A nanobody against ribonuclease Z

The nanobody covers a largely helical surface of ribonuclease Z from Flavobacteriaceae, where hydrophobic side chains lie among lysines and a glutamate. All structures and outcomes here are computed predictions, untested by experiment.

Target sequence: MEIIKEESYYHLIPEVNNKMSPDESLANFMDSFKKNYANFKKINLILDFSNIINIDLNKILLFSPISEAHKSNNKSFVIVCSGIEFDQVPDEIVVVPTLKEAEDIIEIEDIERDLGI

Starting nanobody: EVQLVESGGGLVQAGDSLRLSCTASGRTVSTYPVAWFRQAPGKEREFVSVIFLKFGITDYADSVRGRFSISADSAKNTVYLQMNSLKPEDTAVYYCAVGDDRPLLFFREVEDYDHWGQGTQVTVSS

A model of the two together, with the target as the first chain:
Amino acid sequence: MEIIKEESYYHLIPEVNNKMSPDESLANFMDSFKKNYANFKKINLILDFSNIINIDLNKILLFSPISEAHKSNNKSFVIVCSGIEFDQVPDEIVVVPTLKEAEDIIEIEDIERDLGI
Amino acid sequence: EVQLVESGGGLVQAGDSLRLSCTASGRTVSTYPVAWFRQAPGKEREFVSVIFLKFGITDYADSVRGRFSISADSAKNTVYLQMNSLKPEDTAVYYCAVGDDRPLLFFREVEDYDHWGQGTQVTVSS
């Protein structure tokens, strides 16, 4: 898992290579994310799966419980993913097609939190 | 008090099917994660499958994916494990487990679950 620390969020990216299937890459990411989550509790997060081909909605839903907990601690939790049926994604988990959209959501949510809305 | 009662184990031949049931009390299967683990002789308990209806989650160990299917009946507070195309390697005691409302990550660890059934034996002969 690559961690890019930006001013207002951490950008978390799965490591992919020719030796790993998409399922293996995601599984390795999930293990690393679990081990490091204590360090992420107070940071806005972008989980960027744009480099994982054919990611399954069922795999994304595994993040829903931690996404709910992360948001209840007043921080953003956004997944970047393409190639899924977005109308089947529950409203409770934020999934967007591009990094730019994820950044825009975090900016809006930070403003709303600062205003107490 | 939380209680789990498993049923449906037995002796079958390779290629056969079985359906295990886990009936819960003290927690609802609609709001808490419920998993199946199994333990072969001389081995540690290993994750088989989980259902977490609140979040629309089902997941499977790679060794059973495509052969096993987990489901729930909320009205009966019961979780089912449909086991198809059984192999001798599936021989184990199967345990039902339920978690609490902690924000657990991925639900595959024995430590993620605080209440366990007594287990049901599945034996698959070649």
């Amino acid at each position: 898992m690559e961690i890019i620390k930006e001013e207002s969020y951490y950008h978390l990216i799965p490591e992919v290579n020719n030796k790993m299937s998409p399922d293996e890459s995601l599984a390795n990411f999930m293990d690393s994310f679990k081990k490091n989550y204590a360090n992420f509790k107070k940071i806005n997060l972008i989980l960027d799966f744009s480099n994982i081909i054919n990611i399954d909605l069922n795999k994304i839903l595994l993040f829903s419980p931690i996404s709910e907990a992360h948001k209840s601690n007043n921080k953003s939790f956004v997944i970047v993913c393409s190639g899924i049926e977005f109308d089947q994604v529950p409203d409770e988990i934020v999934v967007v097609p591009t990094l730019k959209e994820a950044e825009d959501i975090i900016e809006i949510e930070d403003i709303e939190r600062d205003l107490g809305i | 008090e939380v209680q789990l009662v498993e049923s449906g184990g037995g002796l079958v031949q390779a290629g056969d099917s079985l359906r295990l049931s886990c009936t819960a009390s003290g927690r609802t299967v609609s709001t808490y994660p419920v998993a199946w683990f199994r333990q072969a002789p001389g081995k540690e308990r290993e994750f088989v499958s989980v259902i977490f209806l609140k979040f629309g989650i089902t997941d499977y160990a790679d060794s059973v994916r495509g052969r096993f299917s987990i489901s729930a009946d909320s009205a009966k507070n019961t979780v089912y494990l449909q086991m198809n195309s059984l192999k001798p390697e599936d021989t184990a005691v199967y345990y039902c487990a339920v978690g609490d409302d902690r924000p657990l990550l991925f639900f595959r660890e024995v430590e993620d679950y605080d209440h366990w059934g007594q287990g049901t034996q599945v034996t698959v002969s070649s």

Numbering is sequential along each chain, not by an antibody scheme. From the binder's CDR2 loop, Phe52, Phe55 and Ile57 gather around target Pro65, while Lys54 and Asp59 pair with target Glu68 and Lys59. From CDR3, Leu105 and Phe106 lie against target Phe33, Lys34 and their neighbours. Each variant is built on and compared with the working design, the best so far.

Given F52Q, the variant is expected to bind far less well than the starting design. Binder Phe52 rests against target Pro65, but with glutamine no reliable binding arrangement emerges. Aromatic faces suit proline rings, and a polar amide is probably a poor replacement.

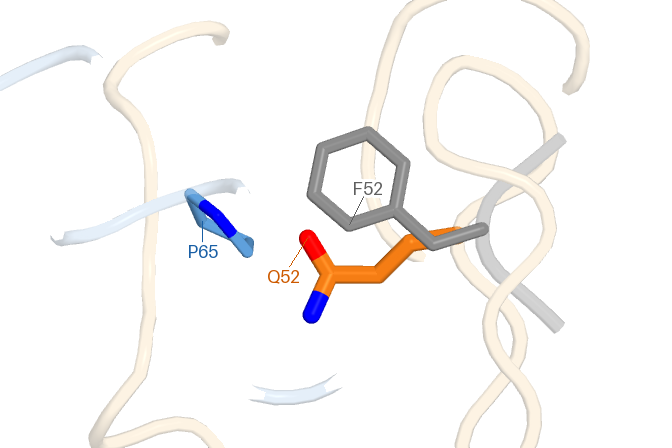
F52Q beside target Pro65, with the old side chain gray, the new one orange and target residues blue. Throughout, dashed lines are the polar contacts of just the one model drawn; the description keeps to bonds found in a majority of the models.

E109D is likely an improvement. In CDR3, Glu109 only grazes target Lys34, whereas aspartate forms a salt bridge with it. The charge is unchanged, so the shorter side chain seems to position its carboxylate better. The substitution joins the working design.

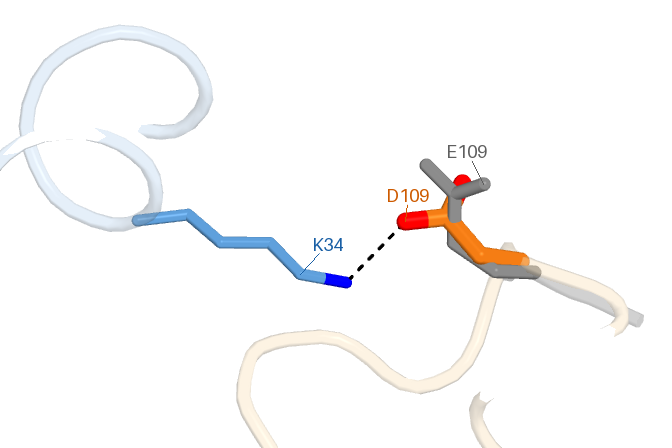
E109D with target Lys34.

On this prediction, F106L would make binding much weaker. Binder Phe106 spans target Met30, Phe33, Lys34, Leu62 and Phe63, but leucine reaches only Met30 and Asp31. Binder Leu105 shifts toward target Met30 and Phe63, leaving Tyr37 and Ile66. Hydrophobicity alone apparently cannot replace the broad ring.

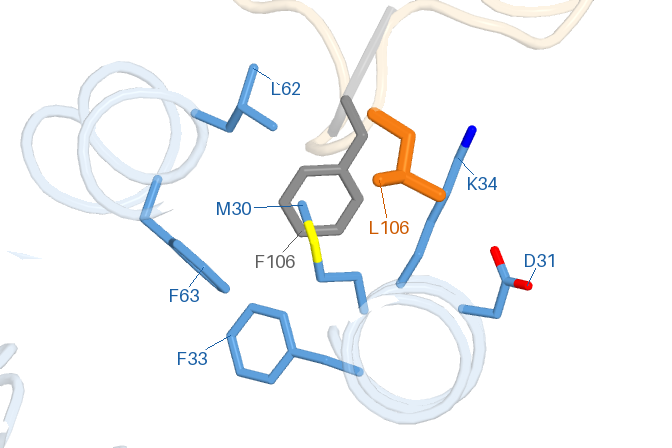
F106L among target Met30, Asp31, Phe33, Lys34, Leu62 and Phe63.

With L104I on the binder, predicted affinity roughly matches the working design. This CDR3 leucine just brushes target Pro65, and isoleucine makes no lasting contact, so there seems little to lose. Leucine stays.

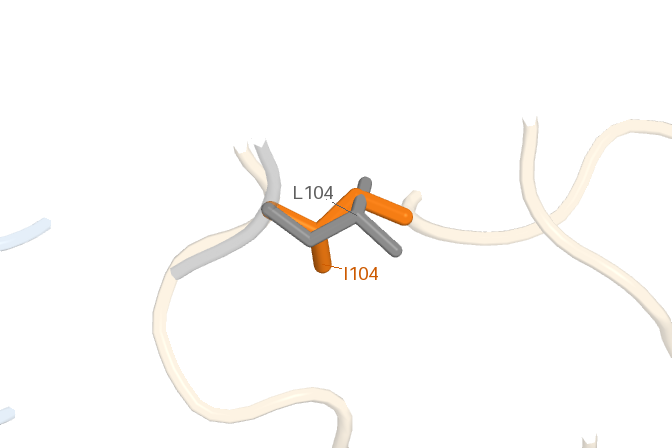
L104I, with no target residue near enough to draw.

Following F106P, the target is predicted to be bound far more weakly. Proline keeps target Met30 and Lys34 but loses Phe33, Leu62 and Phe63. Binder Leu105 moves again, trading target Lys34 and Tyr37 for Leu62 and Phe63. Proline's small ring probably leaves space unfilled and may also bend the loop.

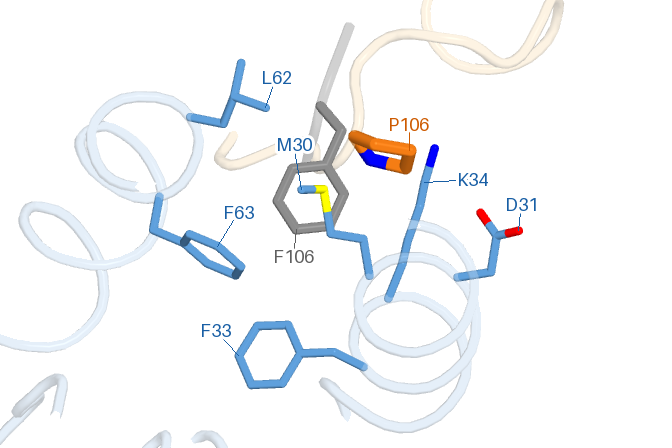
F106P among target Met30, Asp31, Phe33, Lys34, Leu62 and Phe63.

Given F107L, binding is expected to fall far short of the working design. In CDR3, Phe107 leans on target Pro65, while leucine finds no stable contact. As at binder position 52, an aromatic ring beside this proline appears valuable.

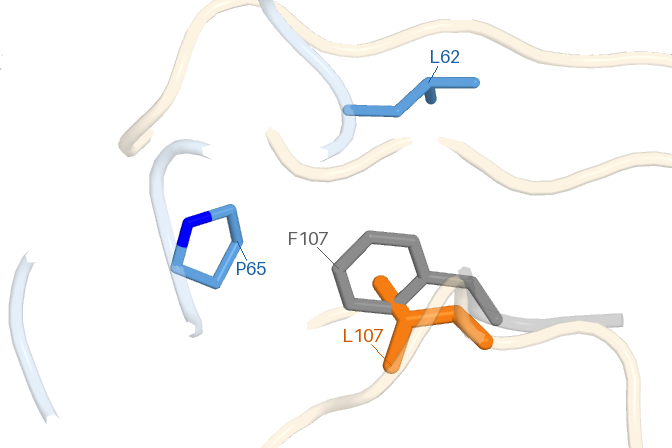
F107L near target Leu62 and Pro65.

G56V is likely a wash. Glycine and valine at this CDR2 position both merely skim target Leu61, so the added bulk seems to bury little. Glycine stays.

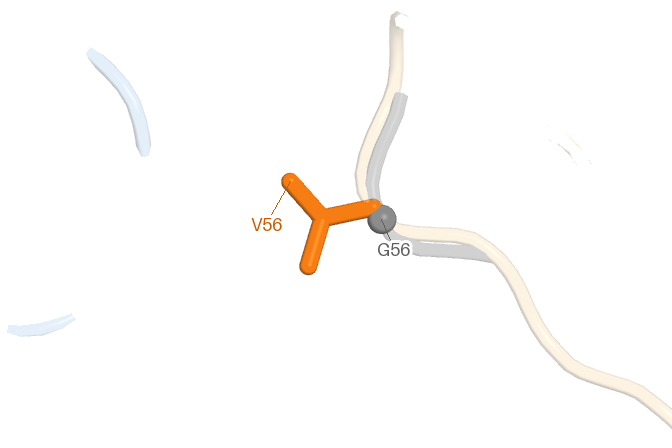
G56V, with no target residue near enough to draw.

On this prediction, I57L/L105T would make binding weaker. Binder Ile57 touches target Leu61, Leu62 and Pro65, and leucine keeps only Leu62. Binder Leu105 fits against target Phe33, Lys34, Tyr37 and Ile66, with a backbone hydrogen bond to Lys34, while the smaller, polar threonine only grazes Lys34 and Leu62.

Elsewhere, binder Lys54 loses its salt bridge, Asp59 regains one absent from the working design, and Pro103 and Leu104 pick up target Pro65 and Tyr37, respectively. Lost hydrophobic packing is a plausible cause, but neither substitution can be blamed alone.

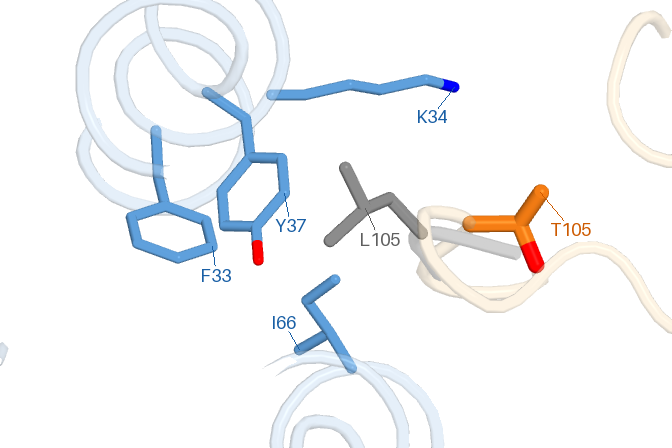
L105T with target Phe33, Lys34, Tyr37 and Ile66.

With G56Y on the binder, computed affinity is about level with the working design. Where glycine skims target Leu61, tyrosine reaches target Pro90. A new contact need not bring a gain, and this one is not carried forward.

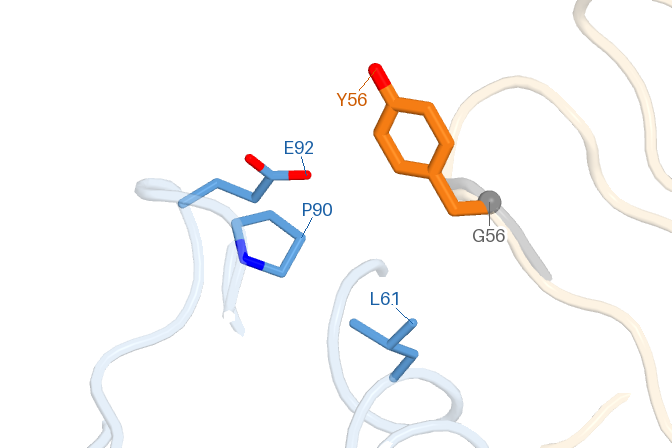
G56Y near target Leu61, Pro90 and Glu92.

Following F106I, the target is expected to be held much less tightly. Isoleucine touches target Met30, Asp31 and Lys34, with a backbone hydrogen bond to Lys34, but lacks the ring's contacts with Phe33, Leu62 and Phe63. Binder Leu105 leaves target Tyr37 for Met30 and Phe63. The added bond apparently cannot repay the lost packing.

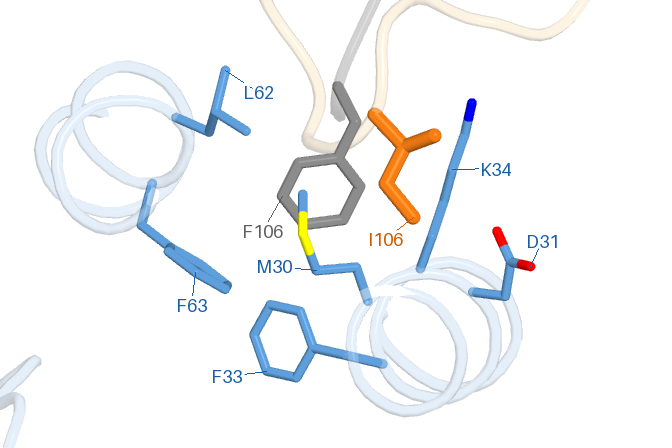
F106I among target Met30, Asp31, Phe33, Lys34, Leu62 and Phe63.

Given L105Y, the variant is expected to fall short of the working design in binding. Tyrosine gives up leucine's contacts with target Phe33, Lys34, Tyr37 and Ile66, including the backbone hydrogen bond, and only brushes Leu62. Binder Leu104 takes over target Ile66. The long, rigid side chain probably does not fit leucine's niche.

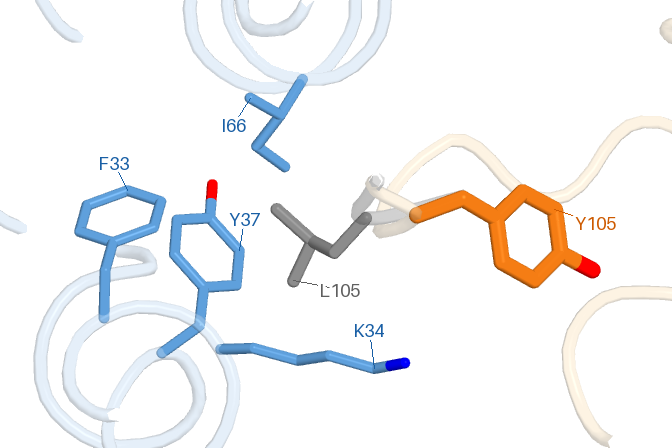
L105Y with target Phe33, Lys34, Tyr37 and Ile66.

D59N is likely a large setback. Both residues at this CDR2 position touch target Leu62, so the direct contacts do not explain it. Removing a negative charge near target Lys59 may shift the binder. Consistent with that, binder Lys54 loses target Glu68, binder Leu104 displaces Leu105 from target Phe33 and Lys34, and binder Asp62 approaches the like-charged target Asp23.

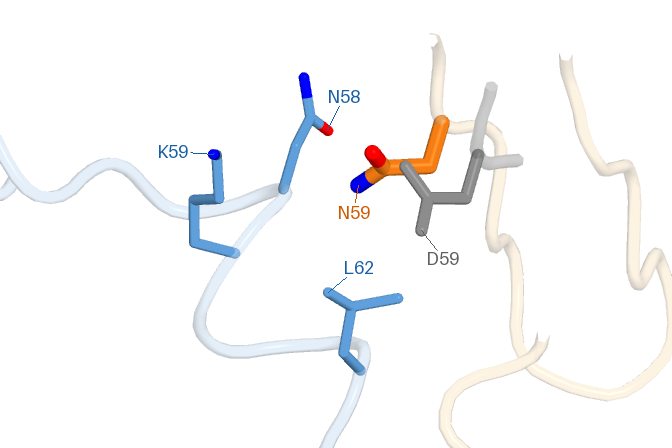
D59N beside target Asn58, Lys59 and Leu62.

On this prediction, L105P would weaken binding greatly. Proline keeps target Phe33 and Lys34 and adds Phe63, but loses Tyr37, Ile66 and the backbone hydrogen bond. Binder Phe106 also loses target Phe33, suggesting that proline's constrained backbone disturbs its neighbour.

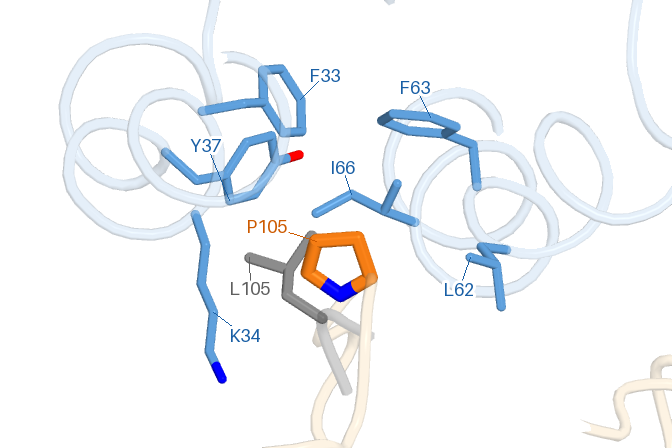
L105P among target Phe33, Lys34, Tyr37, Leu62, Phe63 and Ile66.

With F106S on the binder, modelled affinity drops far below the working design. Serine retains only target Lys34, abandoning Met30, Phe33, Leu62 and Phe63. Small and polar, it presumably fails to fill this hydrophobic site, as leucine, isoleucine and proline also seem to.

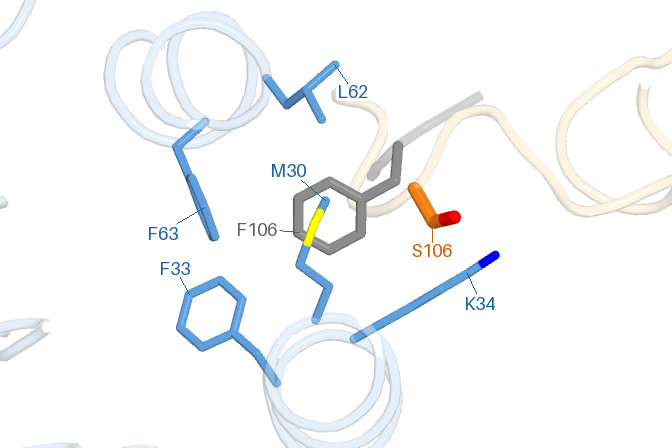
F106S among target Met30, Phe33, Lys34, Leu62 and Phe63.

Following F55Y, the target is predicted to be bound better than by the working design. Tyrosine preserves this CDR2 ring's contacts with target Ser64, Pro65 and Glu68 and adds a hydrogen bond to Glu68. Binder Lys54 loses its salt bridge to that glutamate, but the new hydroxyl seems to more than compensate. The substitution is kept.

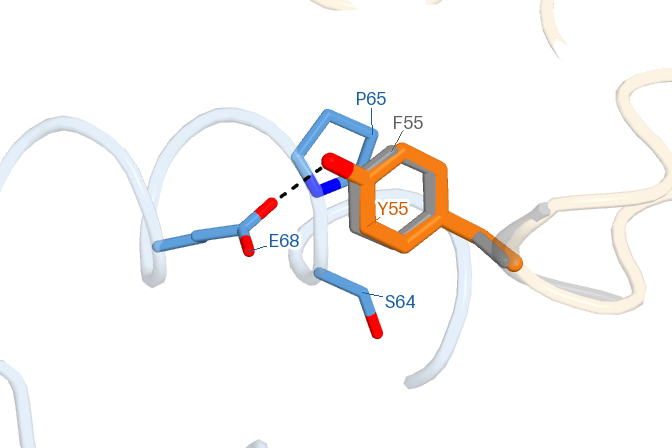
F55Y with target Ser64, Pro65 and Glu68.

Given P103S/R108Y, the variant is expected to surpass the working design in binding. Both sit in CDR3. Pro103 touches target Ala69, whereas serine has no steady partner. Binder Arg108 lies near the like-charged target Lys59, whereas tyrosine settles against target Met30. Binder Asp59 also loses contact with target Leu62. Exchanging repulsion for packing could explain the gain, though serine may help the loop adjust, and neither is tested alone. Both are kept.

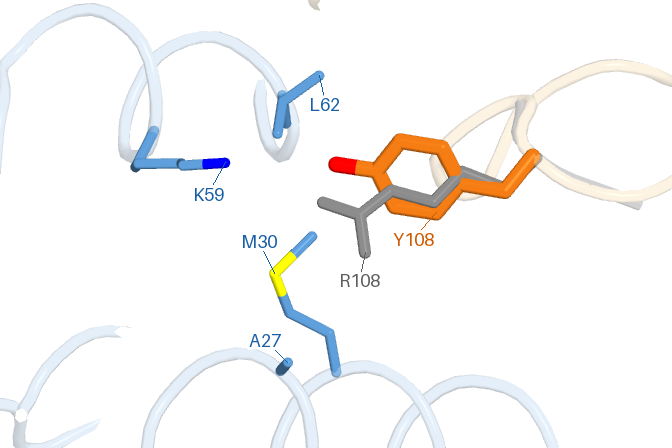
R108Y near target Ala27, Met30, Lys59 and Leu62.

The best design overall carries F55Y/P103S/R108Y/E109D. Its interface is modelled with confidence, and it is predicted to bind far better than the start.

Final nanobody: EVQLVESGGGLVQAGDSLRLSCTASGRTVSTYPVAWFRQAPGKEREFVSVIFLKYGITDYADSVRGRFSISADSAKNTVYLQMNSLKPEDTAVYYCAVGDDRSLLFFYDVEDYDHWGQGTQVTVSS

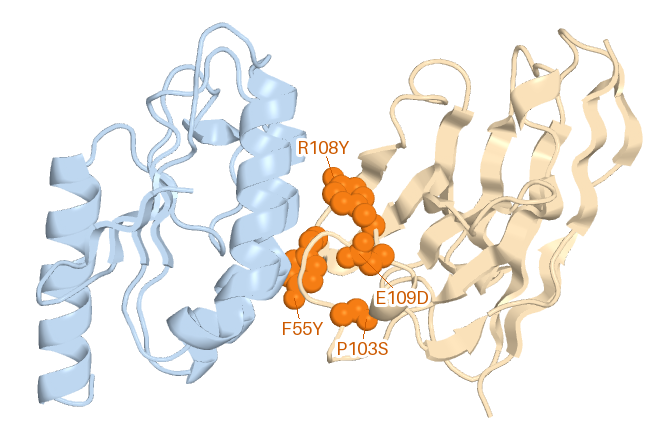
The final complex, with the target pale blue, the binder pale orange and side chains that differ from the start as orange spheres.

The predictions favor a binder with closely fitted hydrophobic side chains. Binder Phe106 spans target Met30, Phe33, Leu62 and Phe63, binder Leu105 reaches target Tyr37 and Ile66, and aromatic rings at binder positions 52, 55 and 107 surround target Pro65. Around these, they favor polar partners: binder Tyr55 for target Glu68, and binder Asp59 and Asp109 for target Lys59 and Lys34. Binder Ser103 and Tyr108 are favored as a pair, while positions 56 and 104 tolerate the substitutions tried without gain. The predictions argue against removing the binder's rings at 52, 106 or 107, putting tyrosine or proline at 105, or neutralizing Asp59.